The target is the GrdX protein: MQIITNNPTIRNHITSCPIQFVDGAIDAVFEQVRQLIINDKISLLTHPLSSSLKPNETVYKSVILTTTPGEAIDLTSLEMIERAALVHGKFQKNQHTPEWPQSILDDFALIDLDLMQQALIRAQRPSQSHNNL

The starting binder is a 77-residue minibinder: LTLGEILTNVIMDRLLTAPEEYLKVLSNIMLTLVEKHASSFSRELKEQVISTMRTVKDRYGRFKDDYDEIKSIVENN

In silico complex, binder last:
Amino acid sequence: MQIITNNPTIRNHITSCPIQFVDGAIDAVFEQVRQLIINDKISLLTHPLSSSLKPNETVYKSVILTTTPGEAIDLTSLEMIERAALVHGKFQKNQHTPEWPQSILDDFALIDLDLMQQALIRAQRPSQSHNNL
Amino acid sequence: LTLGEILTNVIMDRLLTAPEEYLKVLSNIMLTLVEKHASSFSRELKEQVISTMRTVKDRYGRFKDDYDEIKSIVENN
Repeated sequence: MQIITNNPTIRNHITSCPIQFVDGAIDAVFEQVRQLIINDKISLLTHPLSSSLKPNETVYKSVILTTTPGEAIDLTSLEMIERAALVHGKFQKNQHTPEWPQSILDDFALIDLDLMQQALIRAQRPSQSHNNL
Repeated sequence: LTLGEILTNVIMDRLLTAPEEYLKVLSNIMLTLVEKHASSFSRELKEQVISTMRTVKDRYGRFKDDYDEIKSIVENN
């Protein structure tokens, strides 16, 4: 499995799997994920909107994907990422993400790490469920 | 201590010390933490979270809905 993230705390702390760091906003993370699904036949292991945080509050997004290409594009993964991008775009039109002080950004980065560590544990089980998002 | 418990303690301190303009986002962070972790909290930590949210609600005369939601999740786990 691999992680796609714009969160530098994920990059610096998680060593148990490959990290693709995206230097950009949440939209850039979703675009990289879309390209992996379409071009490389990679599948989602987590839902792109699985956090309880409101999409317009956090600046960070982390997603777990497979590393081994499938035989065809995973249409379930493609639908999930396109729906997530649509939902995120609706929130961005309605509410601008505030310019948070560094202490709040650090809090967002650490909660994203906490959620990702739990997601990695679930993804390592022999029988994985897409509904564990 | 787990990362979730460490973060919960940090967010309680921020809720008690931060300017009012940050309290809604900090309350949303606390909601996420209790949704993911409350079943593993000690009784003492559960009481501290409820007490912290009560203090915020009482101090500002707002955030009652945030208090009620967090308290409900904590007490039901």

Every structure and effect on binding below is a prediction model's estimate, presumably reasonable but not measured.

What happens when the binder's Leu26, in helix 2, is changed to Phe? The variant is less likely to bind than the starting design, by the model. Leucine rests against the target's Ile104, whereas with phenylalanine the binder cannot be placed reliably. The rigid ring may be too bulky for this spot. The starting design remains the running best.

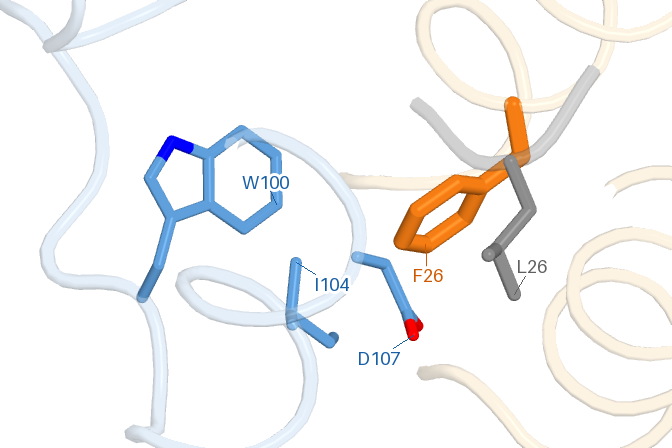
Leu26 to Phe, with the old side chain in gray, the new one in orange and the target's Trp100, Ile104 and Asp107 in blue. These views use one predicted model apiece and draw its polar contacts as dashes; the discussion ignores those that don't recur across predictions.

How does Leu3 to Arg, in the binder's helix 1, fare? The calculation disfavors it. Leu3 lies against the target's Leu113 and Asp114, and the arginine variant yields no trustworthy arrangement of the complex. A positive charge might seem suited to an aspartate neighbor, but giving up leucine's nonpolar contact probably costs more. Leucine stays.

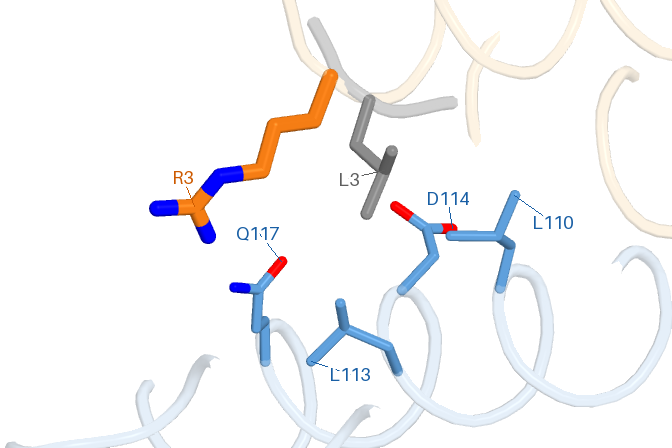
Leu3 to Arg, near the target's Leu110, Leu113, Asp114 and Gln117.

What about Leu3 to Phe at the same binder position? The model finds this variant about as likely to bind as the running best. The ring keeps the contacts with the target's Leu113 and Asp114 and also reaches Leu110. The site seems to accept a larger hydrophobic group without rewarding it, and the replacement is not carried forward.

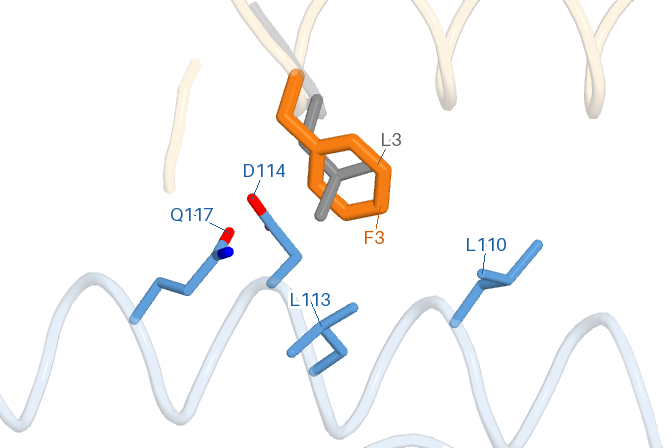
Leu3 to Phe, with the target's Leu110, Leu113, Asp114 and Gln117.

What does Ile29 to Met do in the binder's helix 2? It makes the design far more likely to bind, by the model. Isoleucine touches the target's Phe108, while methionine spans Asp107, Phe108 and Ile111. Longer, unbranched and more flexible, it plausibly fits more closely along this target helix. The binder's Thr32 and Leu33 lose their own contacts with the target's Ile111, apparently an affordable price. The Met29 design becomes the running best.

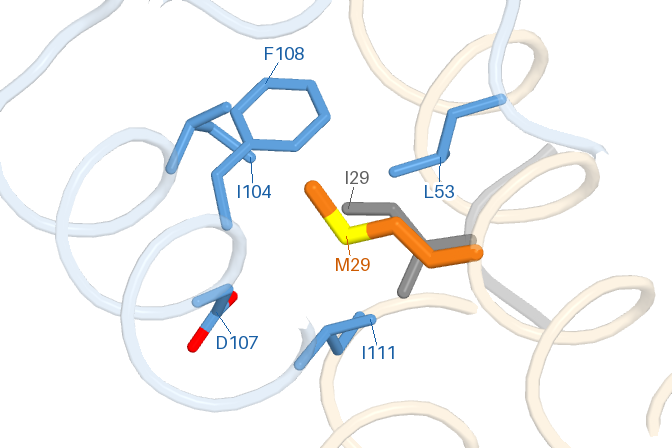
Ile29 to Met, among the target's Leu53, Ile104, Asp107, Phe108 and Ile111.

With Met29 in place, how does the binder respond to Gly4 to Gln in helix 1? This replacement is disfavored by the calculation and dropped. In the running best, the backbone of Gly4 forms a hydrogen bond with the target's Asp114. Glutamine only grazes that aspartate, and the binder's Leu7 loses contact with it too. Having no side chain may be what lets glycine bring the backbone close enough.

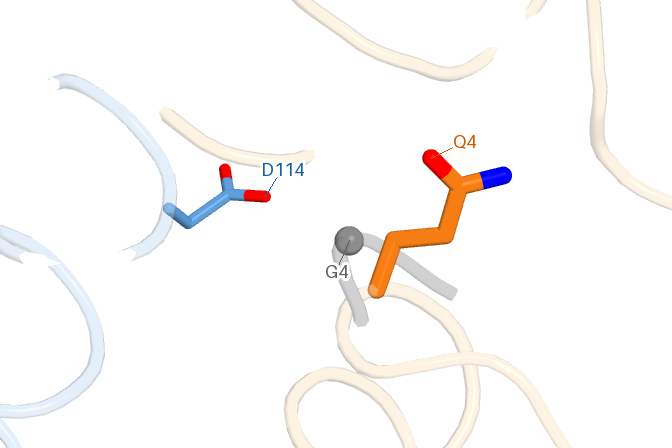
Gly4 to Gln, beside the target's Asp114.

What comes of Val25 to Leu in the binder's helix 2? By the model, the variant is far less likely to bind. Valine nestles against the target's Glu57, Trp100 and Phe108, and with leucine no dependable complex emerges. Both side chains are hydrophobic, so the likely problem is shape, with too little room for a longer group by the aromatic rings. Valine is retained.

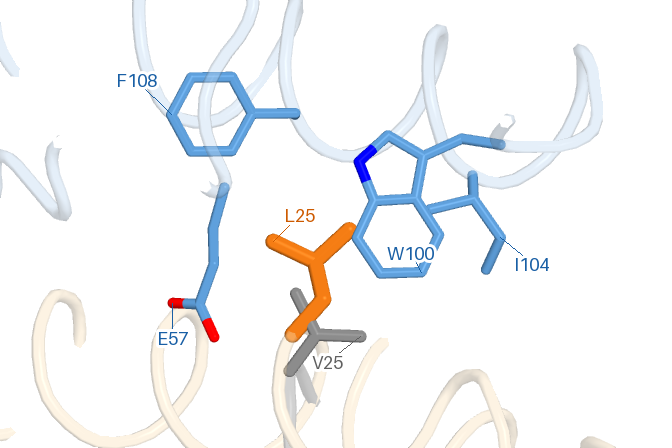
Val25 to Leu, with the target's Glu57, Trp100, Ile104 and Phe108.

How does a trial of Gly4 to Pro in the binder turn out? The calculation disfavors it relative to the running best. The backbone hydrogen bond to the target's Asp114 gives way to a faint touch, and the binder's Leu7 again parts from that residue. Proline has no backbone amide hydrogen to donate, but since glutamine also loses the bond, added bulk may be explanation enough.

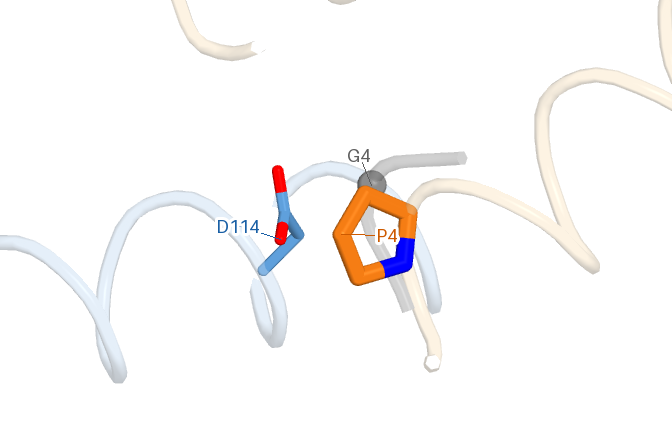
Gly4 to Pro, next to the target's Asp114.

What is the effect of Tyr22 to Val in the binder's helix 2? Binding becomes less likely, by the model, so tyrosine stays. Its ring lies against Trp100 and Pro101 in a target loop. Valine instead meets the target's Ile104, as the binder's Val25 now does too. These new aliphatic contacts apparently cannot make up for a broad aromatic face against tryptophan and proline.

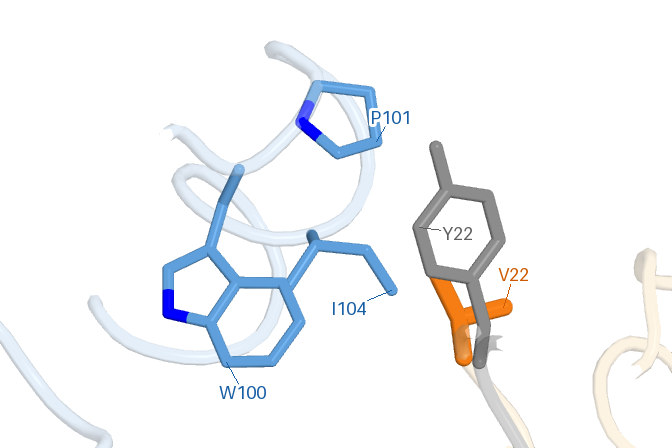
Tyr22 to Val, near the target's Trp100, Pro101 and Ile104.

Where does Val10 to Ile, in the binder's helix 1, leave the design? The calculation neither favors nor disfavors it. Both side chains only brush the target's Asp107, so the extra carbon seems to find nothing useful to cover. The running best keeps valine.

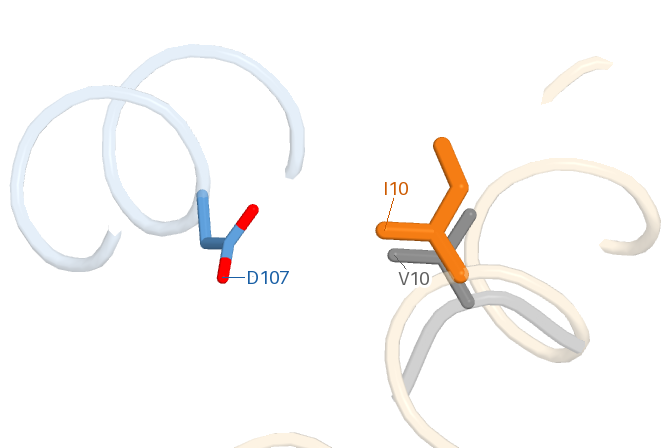
Val10 to Ile, with the target's Asp107.

What follows from Leu3 to Val in the binder's helix 1? The calculation strongly disfavors this replacement, and it is set aside. Where leucine presses on the target's Leu113 and Asp114, valine loses Leu113 and scarcely reaches Asp114. Given that phenylalanine is tolerated, the position appears to need length as well as nonpolar character. Valine's weaker preference for helices could add to the cost.

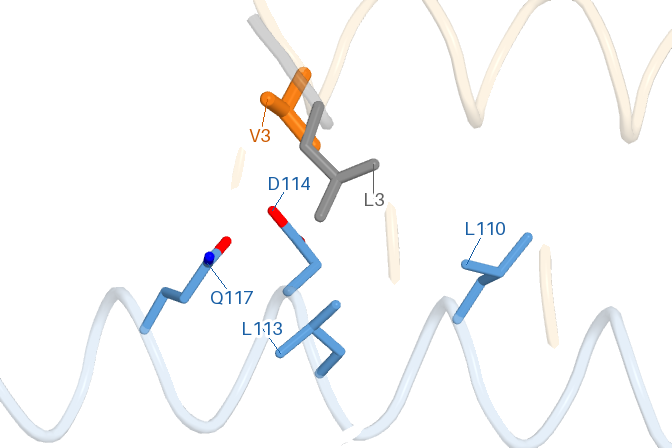
Leu3 to Val, alongside the target's Leu110, Leu113, Asp114 and Gln117.

How does the binder do with Gly4 to Tyr? It is less likely to bind than the running best, by the model. Tyrosine makes only marginal contact with the target's Asp114, the backbone hydrogen bond is gone, and the binder's Leu7 no longer meets that aspartate. Three very different side chains give the same pattern, which suggests that glycine's small size is what counts.

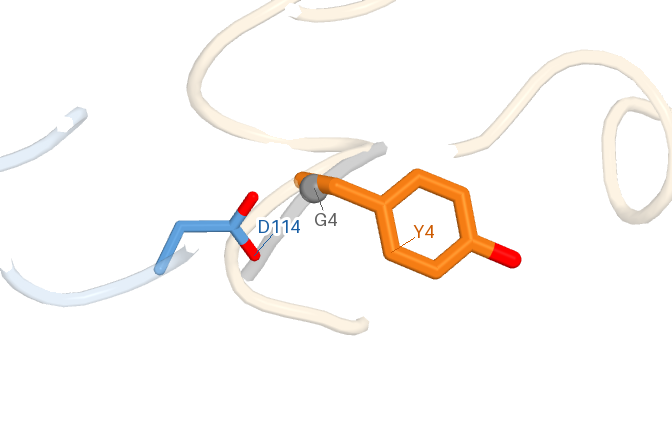
Gly4 to Tyr, by the target's Asp114.

What does the model make of Asp65 to Glu in the binder's helix 4? The variant is about as likely to bind as before and is not kept. Neither residue has a lasting contact with the target, and the negative charge is preserved, so the interface presumably feels little difference.

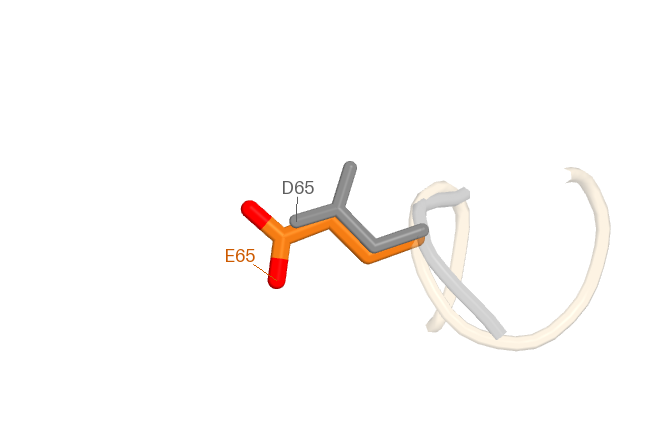
Asp65 to Glu, with no target residue close enough to be drawn.

How does Tyr22 to Gln in the binder compare with the running best? It is disfavored by the calculation. Like valine at this position, glutamine touches the target's Ile104 and gives up Trp100 and Pro101. A small nonpolar residue and a longer polar one thus fall short in a similar way, pointing to the tyrosine ring as the probable asset.

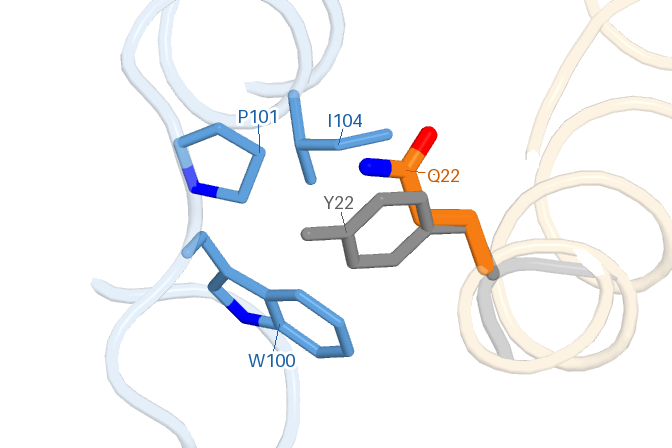
Tyr22 to Gln, with the target's Trp100, Pro101 and Ile104.

What results from Asn28 to Tyr in the binder's helix 2? The model rates the variant less likely to bind, and asparagine remains. Asn28 makes a hydrogen bond to Glu57 in a target loop, while tyrosine leans on the target's Lys54 instead. A compact amide may suit this charged patch better than a large ring, though the trial cannot separate the lost bond from the added bulk.

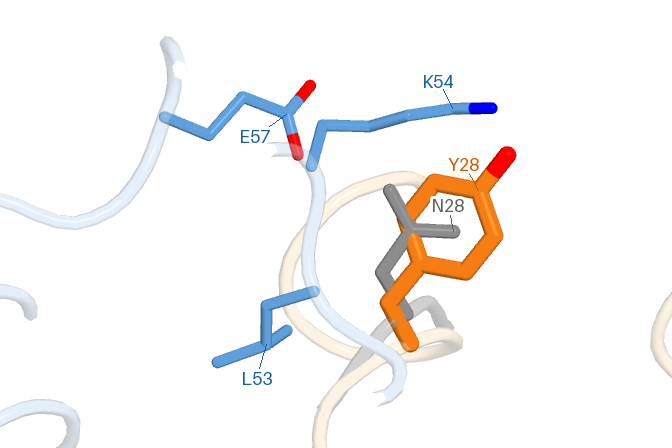
Asn28 to Tyr, near the target's Leu53, Lys54 and Glu57.

What does Leu3 to Arg do now that the binder carries Met29? The calculation again disfavors it, and leucine is kept. This time there is a pose to inspect, in which arginine leaves the target's Leu113 and Asp114 for Gln117 and forms no salt bridge. The binder's Val25 and Leu33 pick up the target's Ile104 and Ile111, respectively, but that seems not to repay the loss of leucine's packing.

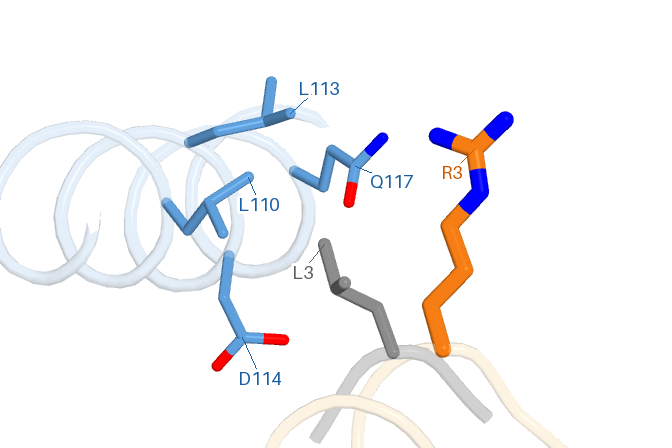
Leu3 to Arg, shown with the target's Leu110, Leu113, Asp114 and Gln117.

How does Val25 to His in the binder's helix 2 play out? The design becomes much less likely to bind, by the model. Valine's fit against the target's Glu57, Trp100 and Phe108 gives way to a complex too uncertain to interpret. Histidine is both larger and more polar, but nonpolar leucine also fares badly, so size or shape is the simpler inference. Valine stays.

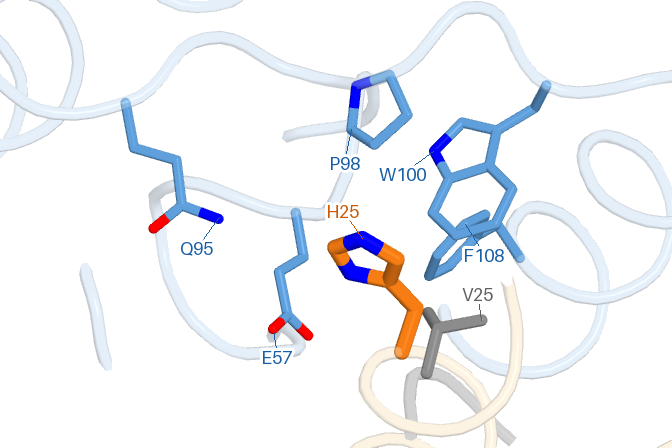
Val25 to His, among the target's Glu57, Gln95, Pro98, Trp100 and Phe108.

What happens with Ser72 to Asp in the binder's helix 4? The calculation shows no real preference, and the running best is unchanged. The replacement adds a negative charge, but neither side chain engages the target consistently, which probably explains the indifference.

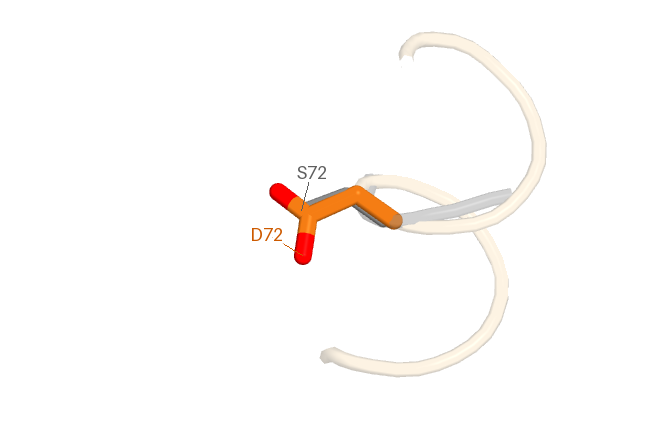
Ser72 to Asp, with no target residue near enough to show.

How does Ile11 to Lys in the binder's helix 1 fare? It is heavily disfavored by the calculation and discarded. Isoleucine sits against the target's Asp107, and the lysine variant has no reliable bound position. Lysine could in principle pair with aspartate, but the binder's Arg14 already supplies that salt bridge in the starting design. A second positive charge may crowd it while removing useful nonpolar surface.

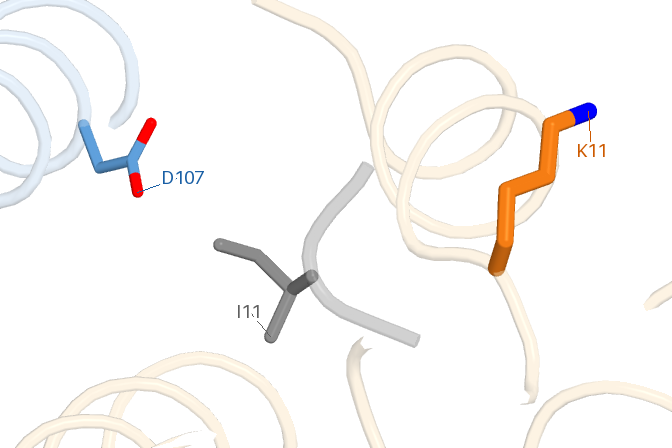
Ile11 to Lys, with the variant laid onto the earlier design's pose beside the target's Asp107.

What comes of Leu7 to Ala in the binder's helix 1? The variant is more likely to bind, by the model, and becomes the running best. Leucine contacts the target's Leu110, Ile111 and Asp114, and alanine keeps only Leu110. Its neighbors gain, however: the binder's Leu3, Val10 and Ile11 now reach the target's Gln117, Leu110 and Ile111, respectively. A small residue that favors helices may let helix 1 settle closer. The hydrogen bond from the binder's Asn28 to the target's Glu57 disappears, so it seems dispensable.

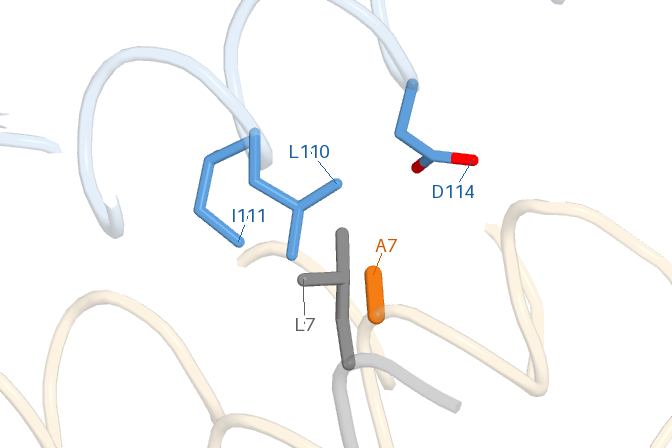
Leu7 to Ala, with the target's Leu110, Ile111 and Asp114.

The best design overall combines Ile29 to Met with Leu7 to Ala and is far more likely to bind than the start, by the model. Its sequence is: LTLGEIATNVIMDRLLTAPEEYLKVLSNMMLTLVEKHASSFSRELKEQVISTMRTVKDRYGRFKDDYDEIKSIVENN

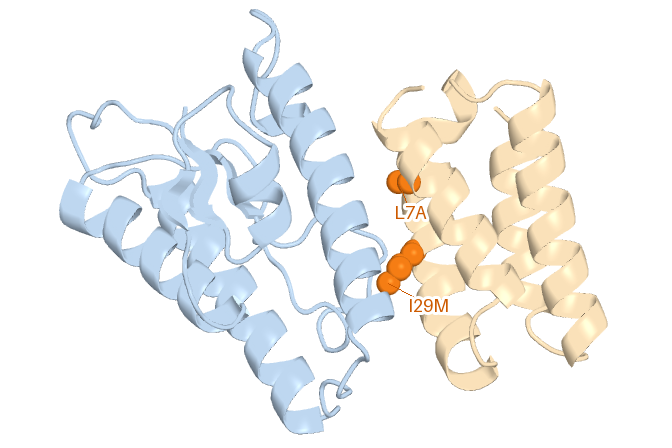
The whole final complex, with the target in pale blue, the binder in pale orange and the changed side chains, Ala7 and Met29, as orange spheres.

The predictions favor a binder whose first two helices lay a closely fitted, mostly nonpolar surface along the target from Trp100 to Gln118. In binder helix 2, they favor flexible Met29 across the target's Asp107, Phe108 and Ile111, compact Val25 against Trp100 and Phe108, aromatic Tyr22 on Trp100 and Pro101, and Leu26 on Ile104. In helix 1, they favor a hydrophobic residue with enough reach at position 3, glycine at 4, small alanine at 7 and nonpolar isoleucine at 11.

Polar contacts complete the modelled interface. The binder's Arg14 pairs with the target's Asp107, the binder's Gly4 backbone and His37 bond to the target's Asp114, and the binder's Glu35 bonds to the target's Ser52, although no trial tests positions 14, 35 or 37.

The calculation argues against larger residues at binder positions 4, 25, 26 and 28, shortening position 3, removing the ring at 22, or putting a positive charge at 3 or 11 simply because a target aspartate is near. It is indifferent to the replacements tried in helix 4, away from the interface.